# Reading an Antibody Interface on a Small Bacterial Protein

The binder, an antibody Fv, covers a surface with two characters: a loop rich in prolines beside a greasy, partly basic helix end, and a strand edge with acidic and nonpolar side chains. That surface belongs to PRTRC system protein C from Marinobacterium, or perhaps to one domain of it. Every structure and every binding outcome below was computed from models, not measured, so each is a prediction.

Target sequence: MNRIFAIGTLTEIPDPAPLGSLQDAYELLAQRFPQIRHSAVFESDAVAVDESTVRYTIPLPVMKTNG

Starting design: VH: QVQLVQSGAEVKKPGSSVKVSCKASGGTFGDHYFSWVRQAPGQGLEWMGWIFPMFSTTNYAQKFQGRVIITADESSNTAYMELNSLKSEDTAVYYCAKHLSELELDGRLTYLFVLHIWGQGTMVTVSS VL: DIVLTQTPLSLPVSLGDQASISCRSSQSLSGFPGSRHLHWYLQKPGQSPKLLIYKNSNRASGVPDRFSGSGSGTDFTLKISRVEAEDLGVYFCSQGNIFRPITFGAGTKLELK

The predicted pose of the binder on its target:
């Protein structure tokens, strides 16, 4: 199952750790988007975009979007 | 305006490798997709792979898997394509291209897998 | 991989003619959440390809309105209402998204009779 990520205004960021766990990918994303360290991502957050690909949307902190 | 400037033409022997560079200017680099596409003389276009420089995440066309390495250096805004074990059928013009990113009314940036800005091309000739 | 079949492969025209180029995909593009779009490029002799139409029907910046794209599903068409000399070259259709390889049609050469 392929993973893609949406963070803030960026809608289709590729998986930084395709051979790793969801947590591995999250940690690499957090190195570039430190603001997501106050969020969490769960396998149950997956939304199918096709039969082999899911999207995880990682929310940013309340009332703030970087723009 | 965004521009992509590629390294110069190369003449190579079979069995060797080539590494073509593509320097981006006039925009951000790490948060965009870049593709490499080749065109043999008198032939159509053949997609080789893309890179997302921020994470160095790549996706390669199956035909080139195992022979192509696409990399990027954010400090120099430069993408690279290396093709190994060259054969005469690898003689082609190699293009880099930046994908289109669309800014929506709500501020979201949507990535499209369409090649908006193209480099000038790099002729690679493989001959014995 | 999605195969794109262009017809015709060669299209001889006179200046001022209407021209129509077809692209048919091996699978419906409208069945993909997140990507349902076909794109068109023009490659003039000796030049890099240039984006002409994206997302089926949107003209890229600087593309004259004599170019129009249409279609959905598996069948797509590029039309040129009045061919000018600067329009001569090879037209490629293309598709792709993050999880499927980018593929191109074989090209249609628009050339003078």
């Amino acid at each position: 199952m392929n993973r893609i990520f949406a963070i803030g205004t960026l809608t289709e960021i590729p998986d930084p750790a395709p051979l790793g766990s969801l947590q591995d990918a999250y940690e690499l994303l957090a190195q570039r988007f430190p603001q997501i360290r106050h969020s969490a991502v769960f396998e149950s957050d997956a939304v199918a975009v096709d039969e082999s690909t899911v999207r995880y949307t990682i929310p940013l902190p309340v009332m703030k979007t970087n723009g | 305006q965004v521009q992509l400037v590629q390294s110069g033409a190369e003449v190579k022997k079979p069995g060797s490798s080539v590494k073509v560079s593509c320097k981006a200017s006039g925009g951000t680099f790490g948060d965009h997709y870049f593709s490499w596409v080749r065109q043999a003389p008198g032939q159509g276009l053949e997609w080789m792979g893309w890179i997302f420089p921020m994470f160095s995440t790549t996706n390669y066309a199956q035909k080139f898997q195992g022979r192509v390495i696409i990399t990027a250096d954010e400090s120099s805004n430069t993408a690279y394509m290396e093709l190994n074990s060259l054969k005469s059928e690898d003689t082609a013009v190699y293009y880099c291209a930046k994908h289109l990113s669309e800014l929506e009314l709500d501020g979201r940036l949507t990535y499209l897998f369409v090649l908006h800005i193209w480099g000038q091309g790099t002729m690679v000739t493989v001959s014995s | 991989d999605i195969v794109l079949t262009q017809t015709p492969l060669s299209l001889p025209v006179s200046l001022g003619d209407q021209a129509s180029i077809s692209c048919r995909s091996s699978q419906s593009l409208s069945g993909f959440p997140g990507s349902r779009h076909l794109h068109w490029y023009l490659q003039k002799p000796g030049q890099s390809p240039k984006l002409l139409i994206y997302k089926n029907s949107n003209r890229a910046s600087g593309v004259p309105d004599r170019f129009s794209g249409s279609g959905s599903g598996t069948d797509f068409t590029l039309k040129i209402s009045r061919v000018e000399a600067e329009d001569l070259g090879v037209y490629f259709c293309s598709q792709g998204n993050i999880f499927r390889p980018i593929t191109f049609g074989a090209g249609t050469k628009l050339e003078l009779k």

Residues are numbered sequentially along each chain, not by an antibody scheme.

In the starting model, heavy-chain Phe52, Thr57 and Tyr33 met target Pro14, while heavy-chain Phe55 lay over target Pro16, Leu29 and Arg32. Heavy-chain Leu109 paired backbone to backbone with target Thr9 and Thr11. The light chain touched target Ile4, Val49 and Thr53. Each step altered the working design, and its changes were carried forward only if predicted binding improved.

## The proline-bearing loop

Step 1 changed heavy-chain phenylalanine 52 to tryptophan and heavy-chain phenylalanine 55 to tryptophan, both in CDR-H2. For binding to the target, the pair was predicted to be strongly detrimental. The old rings covered target Pro14 and the Pro16–Leu29–Arg32 patch. The new model gave no trustworthy placement for either tryptophan; perhaps two larger side chains were too bulky here.

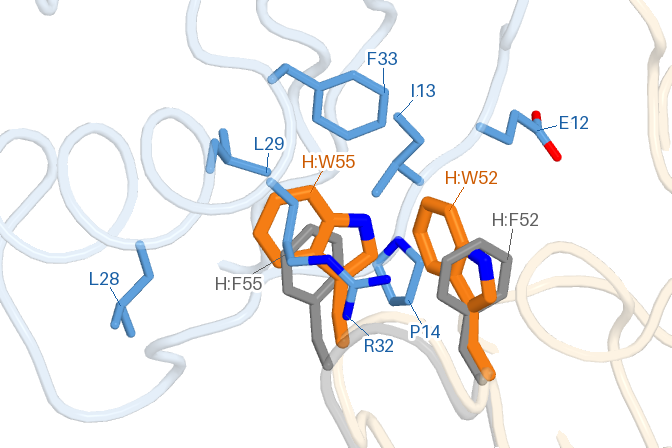
Heavy-chain phenylalanine 52 to tryptophan and phenylalanine 55 to tryptophan, laid onto the earlier design's pose near target Pro14, Leu29 and Arg32, with old side chains gray, new ones orange and target residues blue. Here and below, any dashes link polar atoms that lie close in one sampled model; the text counts only contacts that most of the models share.

Step 2 changed heavy-chain phenylalanine 52 to leucine and heavy-chain glycine 107, in CDR-H3, to glutamine. This variant was predicted to engage the target far less strongly than the working design did. Phe52 had rested on target Pro14, and Gly107 had only grazed target Thr9. The new contacts could not be read reliably, but leucine lacks the flat ring that had faced the proline, a possible cause.

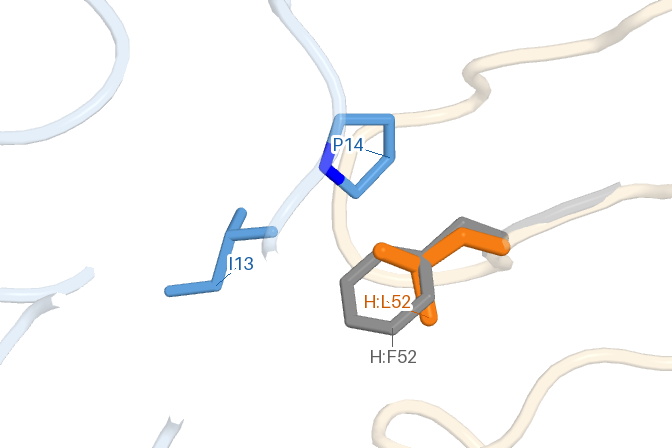
Heavy-chain phenylalanine 52 to leucine, laid onto the earlier design's pose beside target Ile13 and Pro14.

Step 3 changed heavy-chain phenylalanine 52 to tryptophan and heavy-chain threonine 57, also in CDR-H2, to leucine. The predicted outcome for binding was a large decline. Thr57 had touched target Pro14 and hydrogen-bonded through its side chain to the backbone of target Asp15. Leucine cannot make that side-chain bond and is bulkier, which may have hurt, though the uncertain pose leaves the two changes unseparated.

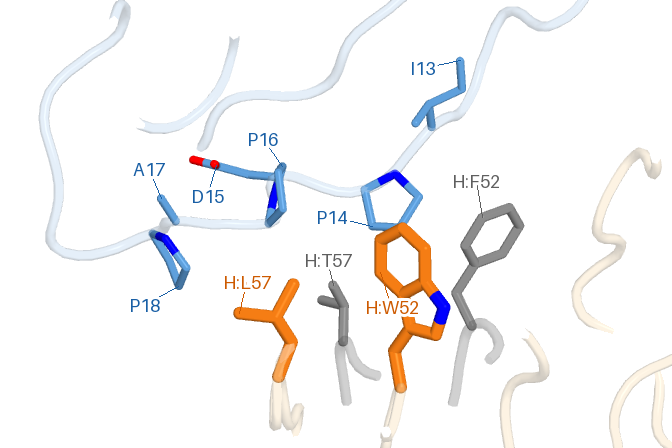
Heavy-chain threonine 57 to leucine and phenylalanine 52 to tryptophan near target Pro14, Asp15 and Pro16.

Step 4 changed heavy-chain threonine 57 to valine and heavy-chain tyrosine 111, in CDR-H3, to valine. Within the binding region, these changes were predicted to favor binding, a plain gain, and both entered the working design. Val57 gave up the bond to target Asp15 but kept its contact with target Pro14; Val111 still touched target Glu12. A compact nonpolar side chain probably suits the proline, but the pair shares the credit.

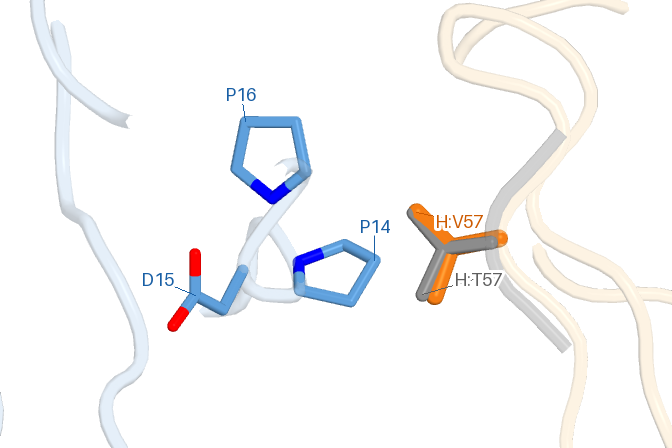
Heavy-chain threonine 57 to valine near target Pro14, Asp15 and Pro16.

## The loop, the helix end and the heavy-chain loops

Step 5 changed heavy-chain phenylalanine 52 to histidine and light-chain phenylalanine 32, in CDR-L1, to methionine. The altered binder was predicted to bind the target much less readily. His52 still lay on target Pro14, but Met32 lost the contacts Phe32 had made with target Ala48, Val49 and Asp50. One backbone bond between heavy-chain Leu109 and target Thr11 also went. Losing the light-chain ring may have mattered, yet the more polar histidine cannot be cleared.

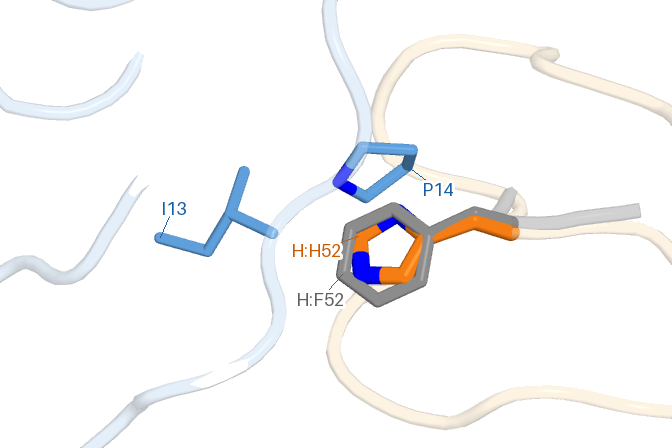
Heavy-chain phenylalanine 52 to histidine beside target Ile13 and Pro14.

Step 6 changed heavy-chain phenylalanine 55 to tyrosine and heavy-chain leucine 109, in CDR-H3, to proline. Against the target, this form was predicted to perform far worse than the working design. Tyr55 kept target Pro16, Leu29 and Arg32 but lost Ile13 and Phe33. Pro109 lost the backbone bonds to target Thr9 and Thr11, touching target Arg55 instead. Proline has no backbone N–H to offer, a likely contributor.

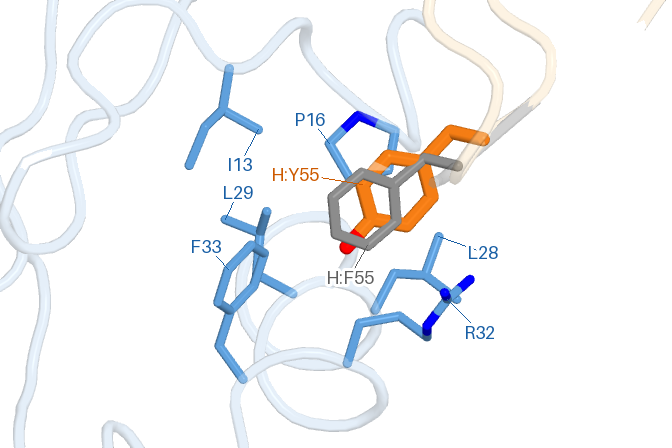
Heavy-chain phenylalanine 55 to tyrosine near target Ile13, Pro16, Leu29, Arg32 and Phe33.

Step 7 changed heavy-chain tyrosine 33, in CDR-H1, to lysine and heavy-chain valine 111 to isoleucine. For binding to the target, the pair was predicted to be severely detrimental. Tyr33 had rested on target Pro14 while its side chain bonded to the backbone of target Glu12; Val111 had touched Glu12 too. No dependable new arrangement emerged. Lysine has no aromatic ring to lay on the proline, which may explain part of the loss.

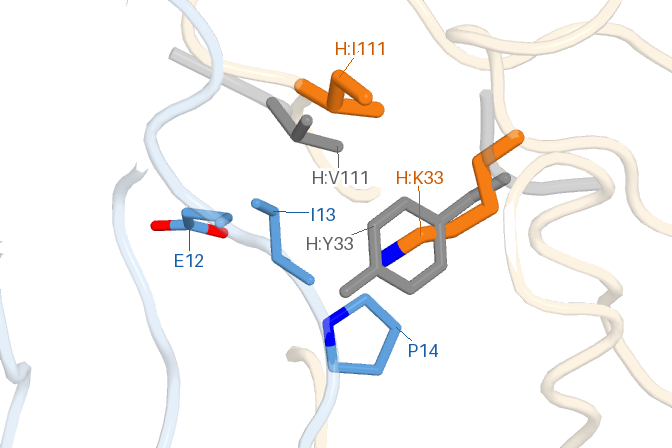
Heavy-chain tyrosine 33 to lysine and valine 111 to isoleucine near target Glu12, Ile13 and Pro14.

## The light-chain edge

Step 8 changed light-chain proline 33 to lysine and light-chain serine 35 to arginine, both in CDR-L1. This variant was predicted to engage the target more strongly than the working design did, and both changes were kept. Ser35 had made no lasting contact. Arg35 formed a salt bridge with target Glu12, reached the backbone of Val49 and lay against its side chain, despite the nearby positive charge of target Arg55. Light-chain Arg36 also gained a salt bridge with target Glu51. Lys33 made only slight contact, so added positive charge at 35 is the likelier, though unproven, source of the gain.

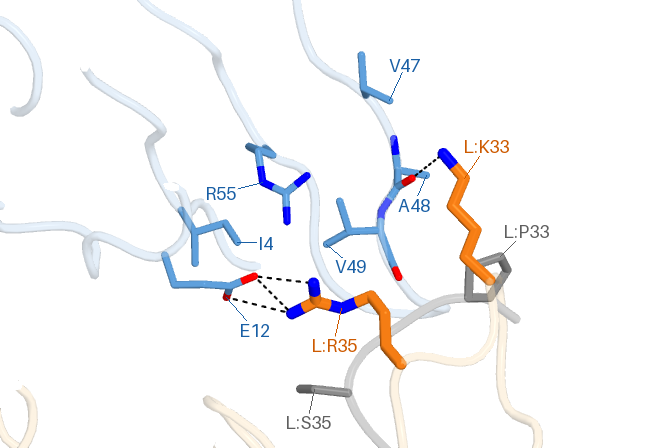
Light-chain serine 35 to arginine and proline 33 to lysine near target Glu12, Val49 and Arg55.

Step 9 changed heavy-chain phenylalanine 52 to serine and light-chain phenylalanine 99, in CDR-L3, to leucine. The predicted outcome for binding was a steep decline. Phe52 had covered target Pro14, and Phe99 had sat against target Asn2, Ile4 and Thr53. The replacements had no reliable positions, but serine is small and polar, a poor substitute for a ring on proline.

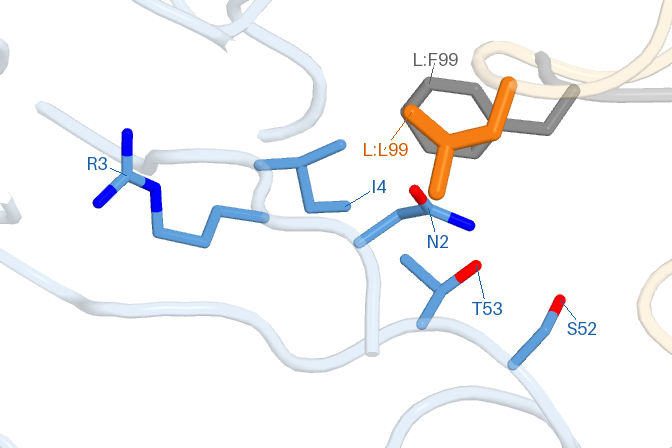
Light-chain phenylalanine 99 to leucine near target Asn2, Ile4 and Thr53.

Step 10 changed heavy-chain arginine 108, in CDR-H3, to alanine and light-chain arginine 36 to phenylalanine. Together, these changes were predicted to have a neutral influence on binding, so neither was adopted. Ala108 lost most of the contact with target Thr11, but also removed a positive charge near target Arg55. Phe36 exchanged the salt bridge with target Glu51 for contact with Asp50, while light-chain Arg35 gained a salt bridge with Asp50. Gains and losses may have balanced.

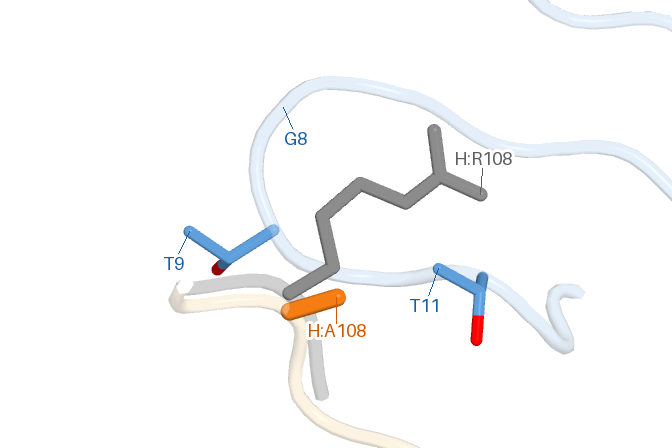
Heavy-chain arginine 108 to alanine near target Gly8, Thr9 and Thr11.

Step 11 changed heavy-chain phenylalanine 52 to leucine and light-chain arginine 35 to lysine. The binder was then predicted to bind the target far less readily. Arg35 had held target Glu12 and Val49. Lysine keeps the positive charge, so charge alone does not account for the result; the loss of the ring at 52 may. The model could not place either new side chain with assurance.

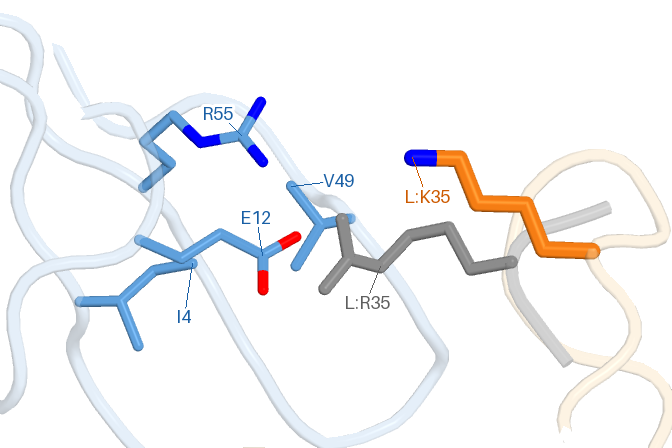
Light-chain arginine 35 to lysine near target Glu12, Val49 and Arg55.

## The loop's center

Step 12 changed heavy-chain phenylalanine 52 to leucine and heavy-chain phenylalanine 55 to leucine. Against the target, this form was predicted to perform far worse than the working design. The two rings had spanned target Ile13, Pro14, Pro16, Leu29, Arg32 and Phe33. Leucine is nonpolar but smaller and not aromatic, so coverage probably shrank, although the new pose was too uncertain to show it.

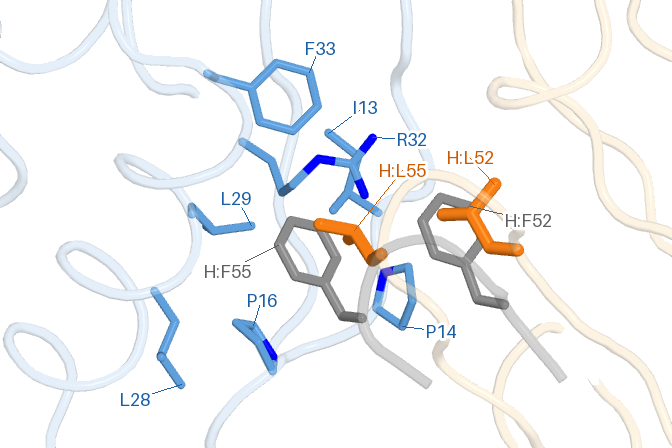
Heavy-chain phenylalanine 55 to leucine and phenylalanine 52 to leucine near target Pro14, Pro16, Leu29 and Arg32.

Step 13 changed heavy-chain tyrosine 33 to proline and heavy-chain glycine 107 to serine. For binding to the target, the pair was predicted to be highly detrimental. Proline can supply neither the side-chain hydrogen bond that Tyr33 made to the backbone of target Glu12 nor its ring over target Pro14. That is a plausible reason, but Gly107 changed as well and the new contacts were unresolved.

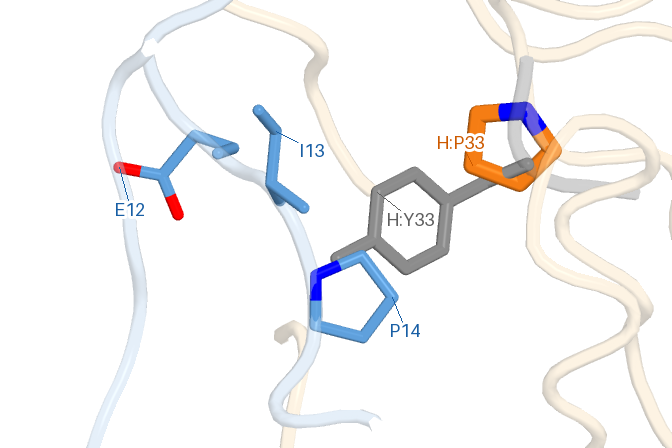
Heavy-chain tyrosine 33 to proline near target Glu12, Ile13 and Pro14.

## The acidic strand

Step 14 changed light-chain glycine 34, in CDR-L1, to threonine and light-chain asparagine 97, in CDR-L3, to histidine. This variant was predicted to engage the target more strongly than the working design did, and both changes were carried forward. Asn97 had just brushed target Asp50; His97 hydrogen-bonded to it and lay against it. Arg35 added a salt bridge with Asp50, while light-chain Phe32 lost its contacts there and at Val49. Thr34 touched the target only lightly. Histidine's polar ring probably suits the acidic neighbor, but the pair was not separated.

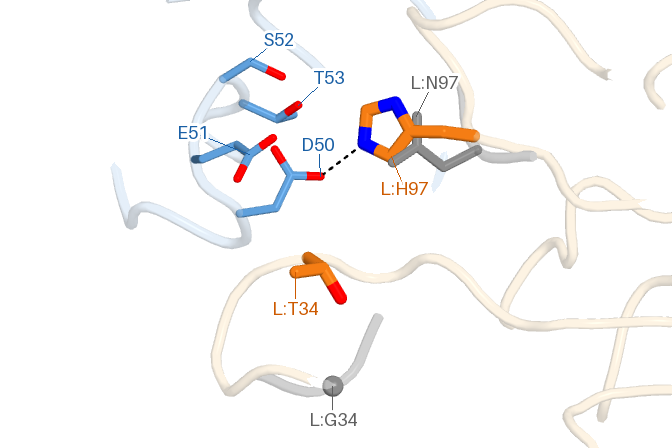
Light-chain asparagine 97 to histidine and glycine 34 to threonine near target Asp50, Glu51 and Thr53.

Step 15 changed heavy-chain tyrosine 33 to asparagine and light-chain isoleucine 98, in CDR-L3, to leucine. The predicted outcome for binding was a marked decline. Tyr33 had contacted target Glu12 and Pro14; Ile98 had made only light contact with target Ile4 and Glu12. Asparagine is polar but has no ring, so it may have left the proline poorly covered. The model offered no firm new contacts.

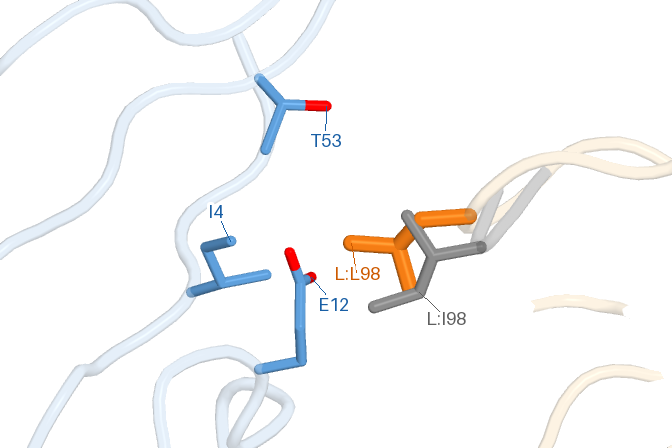
Light-chain isoleucine 98 to leucine, laid onto the earlier design's pose near target Ile4, Glu12 and Thr53.

## Between the loop and the helix

Step 16 changed heavy-chain phenylalanine 52 to tyrosine and heavy-chain phenylalanine 55 to methionine. These changes were predicted to have a neutral influence on binding, and the working design stood. Tyr52 kept target Pro14 and added Ile13; Met55 kept Pro16, Leu29 and Arg32 but lost Ile13 and Phe33. An aromatic ring at 52 and a long nonpolar chain at 55 may preserve enough of the surface.

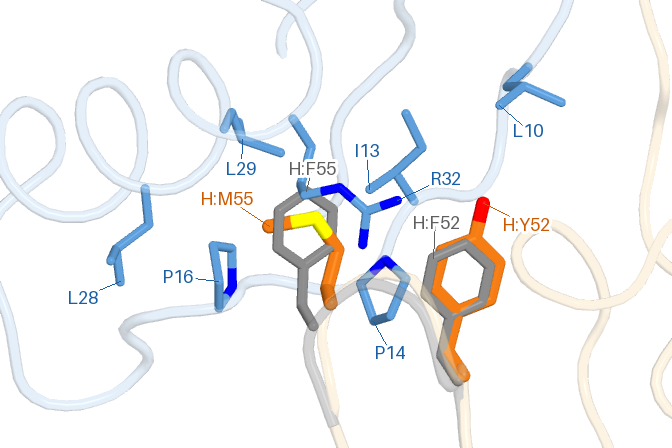
Heavy-chain phenylalanine 55 to methionine and phenylalanine 52 to tyrosine near target Ile13, Pro14, Pro16, Leu29 and Arg32.

Step 17 changed heavy-chain tyrosine 33 to arginine and heavy-chain glycine 107 to arginine. The binder was then predicted to bind the target less readily, a plain loss. Arg33 kept the bond to the backbone of target Glu12 and the contact with Pro14. However, heavy-chain Leu109 lost its paired backbone bonds with target Thr9 and Thr11, and Arg108 left Thr11. A bulky, charged residue in place of Gly107 may have disturbed CDR-H3.

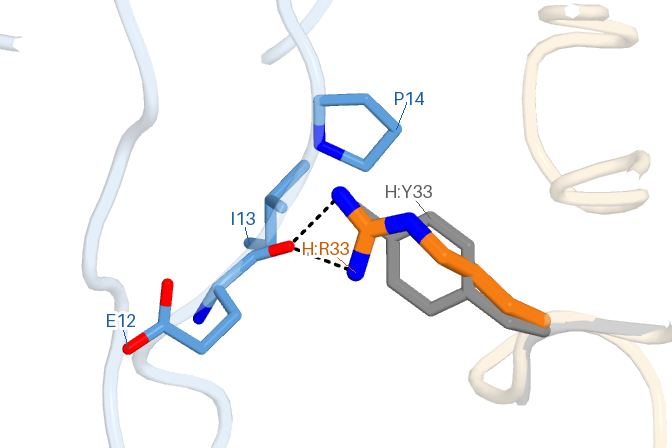
Heavy-chain tyrosine 33 to arginine near target Glu12, Ile13 and Pro14.

Step 18 changed heavy-chain leucine 109 to isoleucine and light-chain lysine 33 to arginine. Against the target, this form was predicted to perform on a par with the working design, so neither change was adopted. Ile109 kept every backbone bond to target Thr9 and Thr11. Arg33 exchanged contact with target Asp50 for a bond to the backbone of Ala48 and contact with Val49. Both swaps preserve side-chain character, which fits the level result.

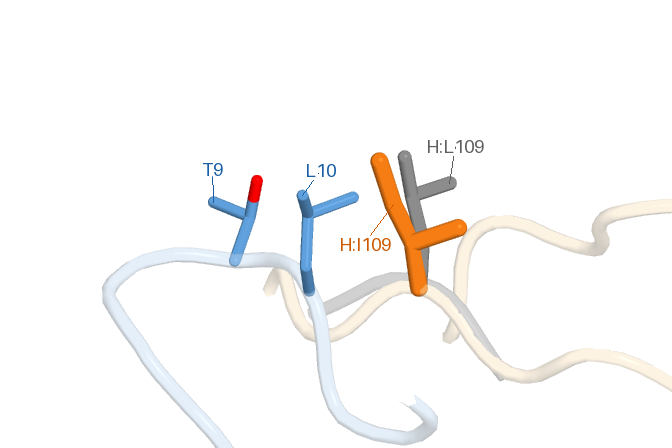
Heavy-chain leucine 109 to isoleucine near target Thr9 and Leu10.

## The assembled interface

The best design overall was the one reached at step 14. It carries heavy-chain Val57 and Val111 and light-chain Lys33, Thr34, Arg35 and His97, and its predicted binding is far better than the starting design's.

Final design: VH: QVQLVQSGAEVKKPGSSVKVSCKASGGTFGDHYFSWVRQAPGQGLEWMGWIFPMFSVTNYAQKFQGRVIITADESSNTAYMELNSLKSEDTAVYYCAKHLSELELDGRLTVLFVLHIWGQGTMVTVSS VL: DIVLTQTPLSLPVSLGDQASISCRSSQSLSGFKTRRHLHWYLQKPGQSPKLLIYKNSNRASGVPDRFSGSGSGTDFTLKISRVEAEDLGVYFCSQGHIFRPITFGAGTKLELK

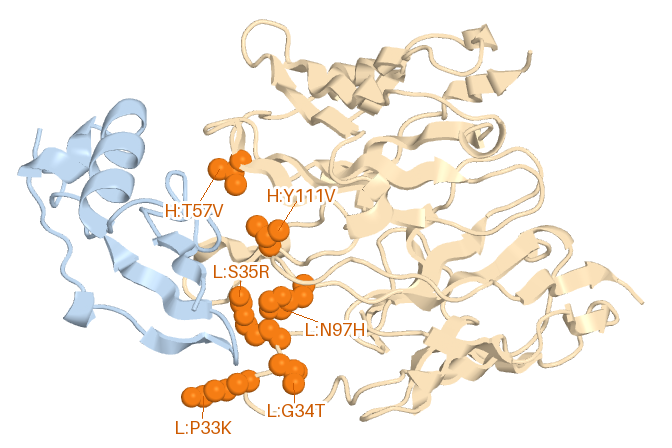
The whole final complex, with the target pale blue, the binder pale orange and the side chains that differ from the start shown as orange spheres.

## What this target wants from a binder

The predictions favor aromatic and compact nonpolar side chains over the proline-bearing loop. At heavy-chain 52, phenylalanine served best against target Pro14; tyrosine was tolerated alongside a second change, whereas pairs containing tryptophan, leucine, histidine or serine all fell far behind. Heavy-chain 55 favors phenylalanine across target Pro16, Leu29 and Arg32, with methionine tolerated in a pair. Valine suits heavy-chain 57, and tyrosine is the safest choice at 33, where every substitute came in a losing pair.

In CDR-H3, the backbone bonds of residue 109 to target Thr9 and Thr11 appear worth protecting: leucine and isoleucine kept them, but proline did not. Glycine at 107 is best left alone, since all its replacements belonged to losing pairs. Valine at 111 is supported only as part of a winning pair.

On the light chain, the predictions favor positive or polar side chains facing target Glu12, Asp50 and Glu51: arginine at 35 and histidine at 97, with lysine or arginine at 33. Phenylalanine at 99 should stay against target Asn2, Ile4 and Thr53, although its one test was shared with a change at heavy-chain 52. Because the changes came in pairs, these preferences are guides, not isolated effects. The main things to avoid are losing the rings over the prolines, breaking the CDR-H3 backbone pairing and crowding heavy-chain Gly107.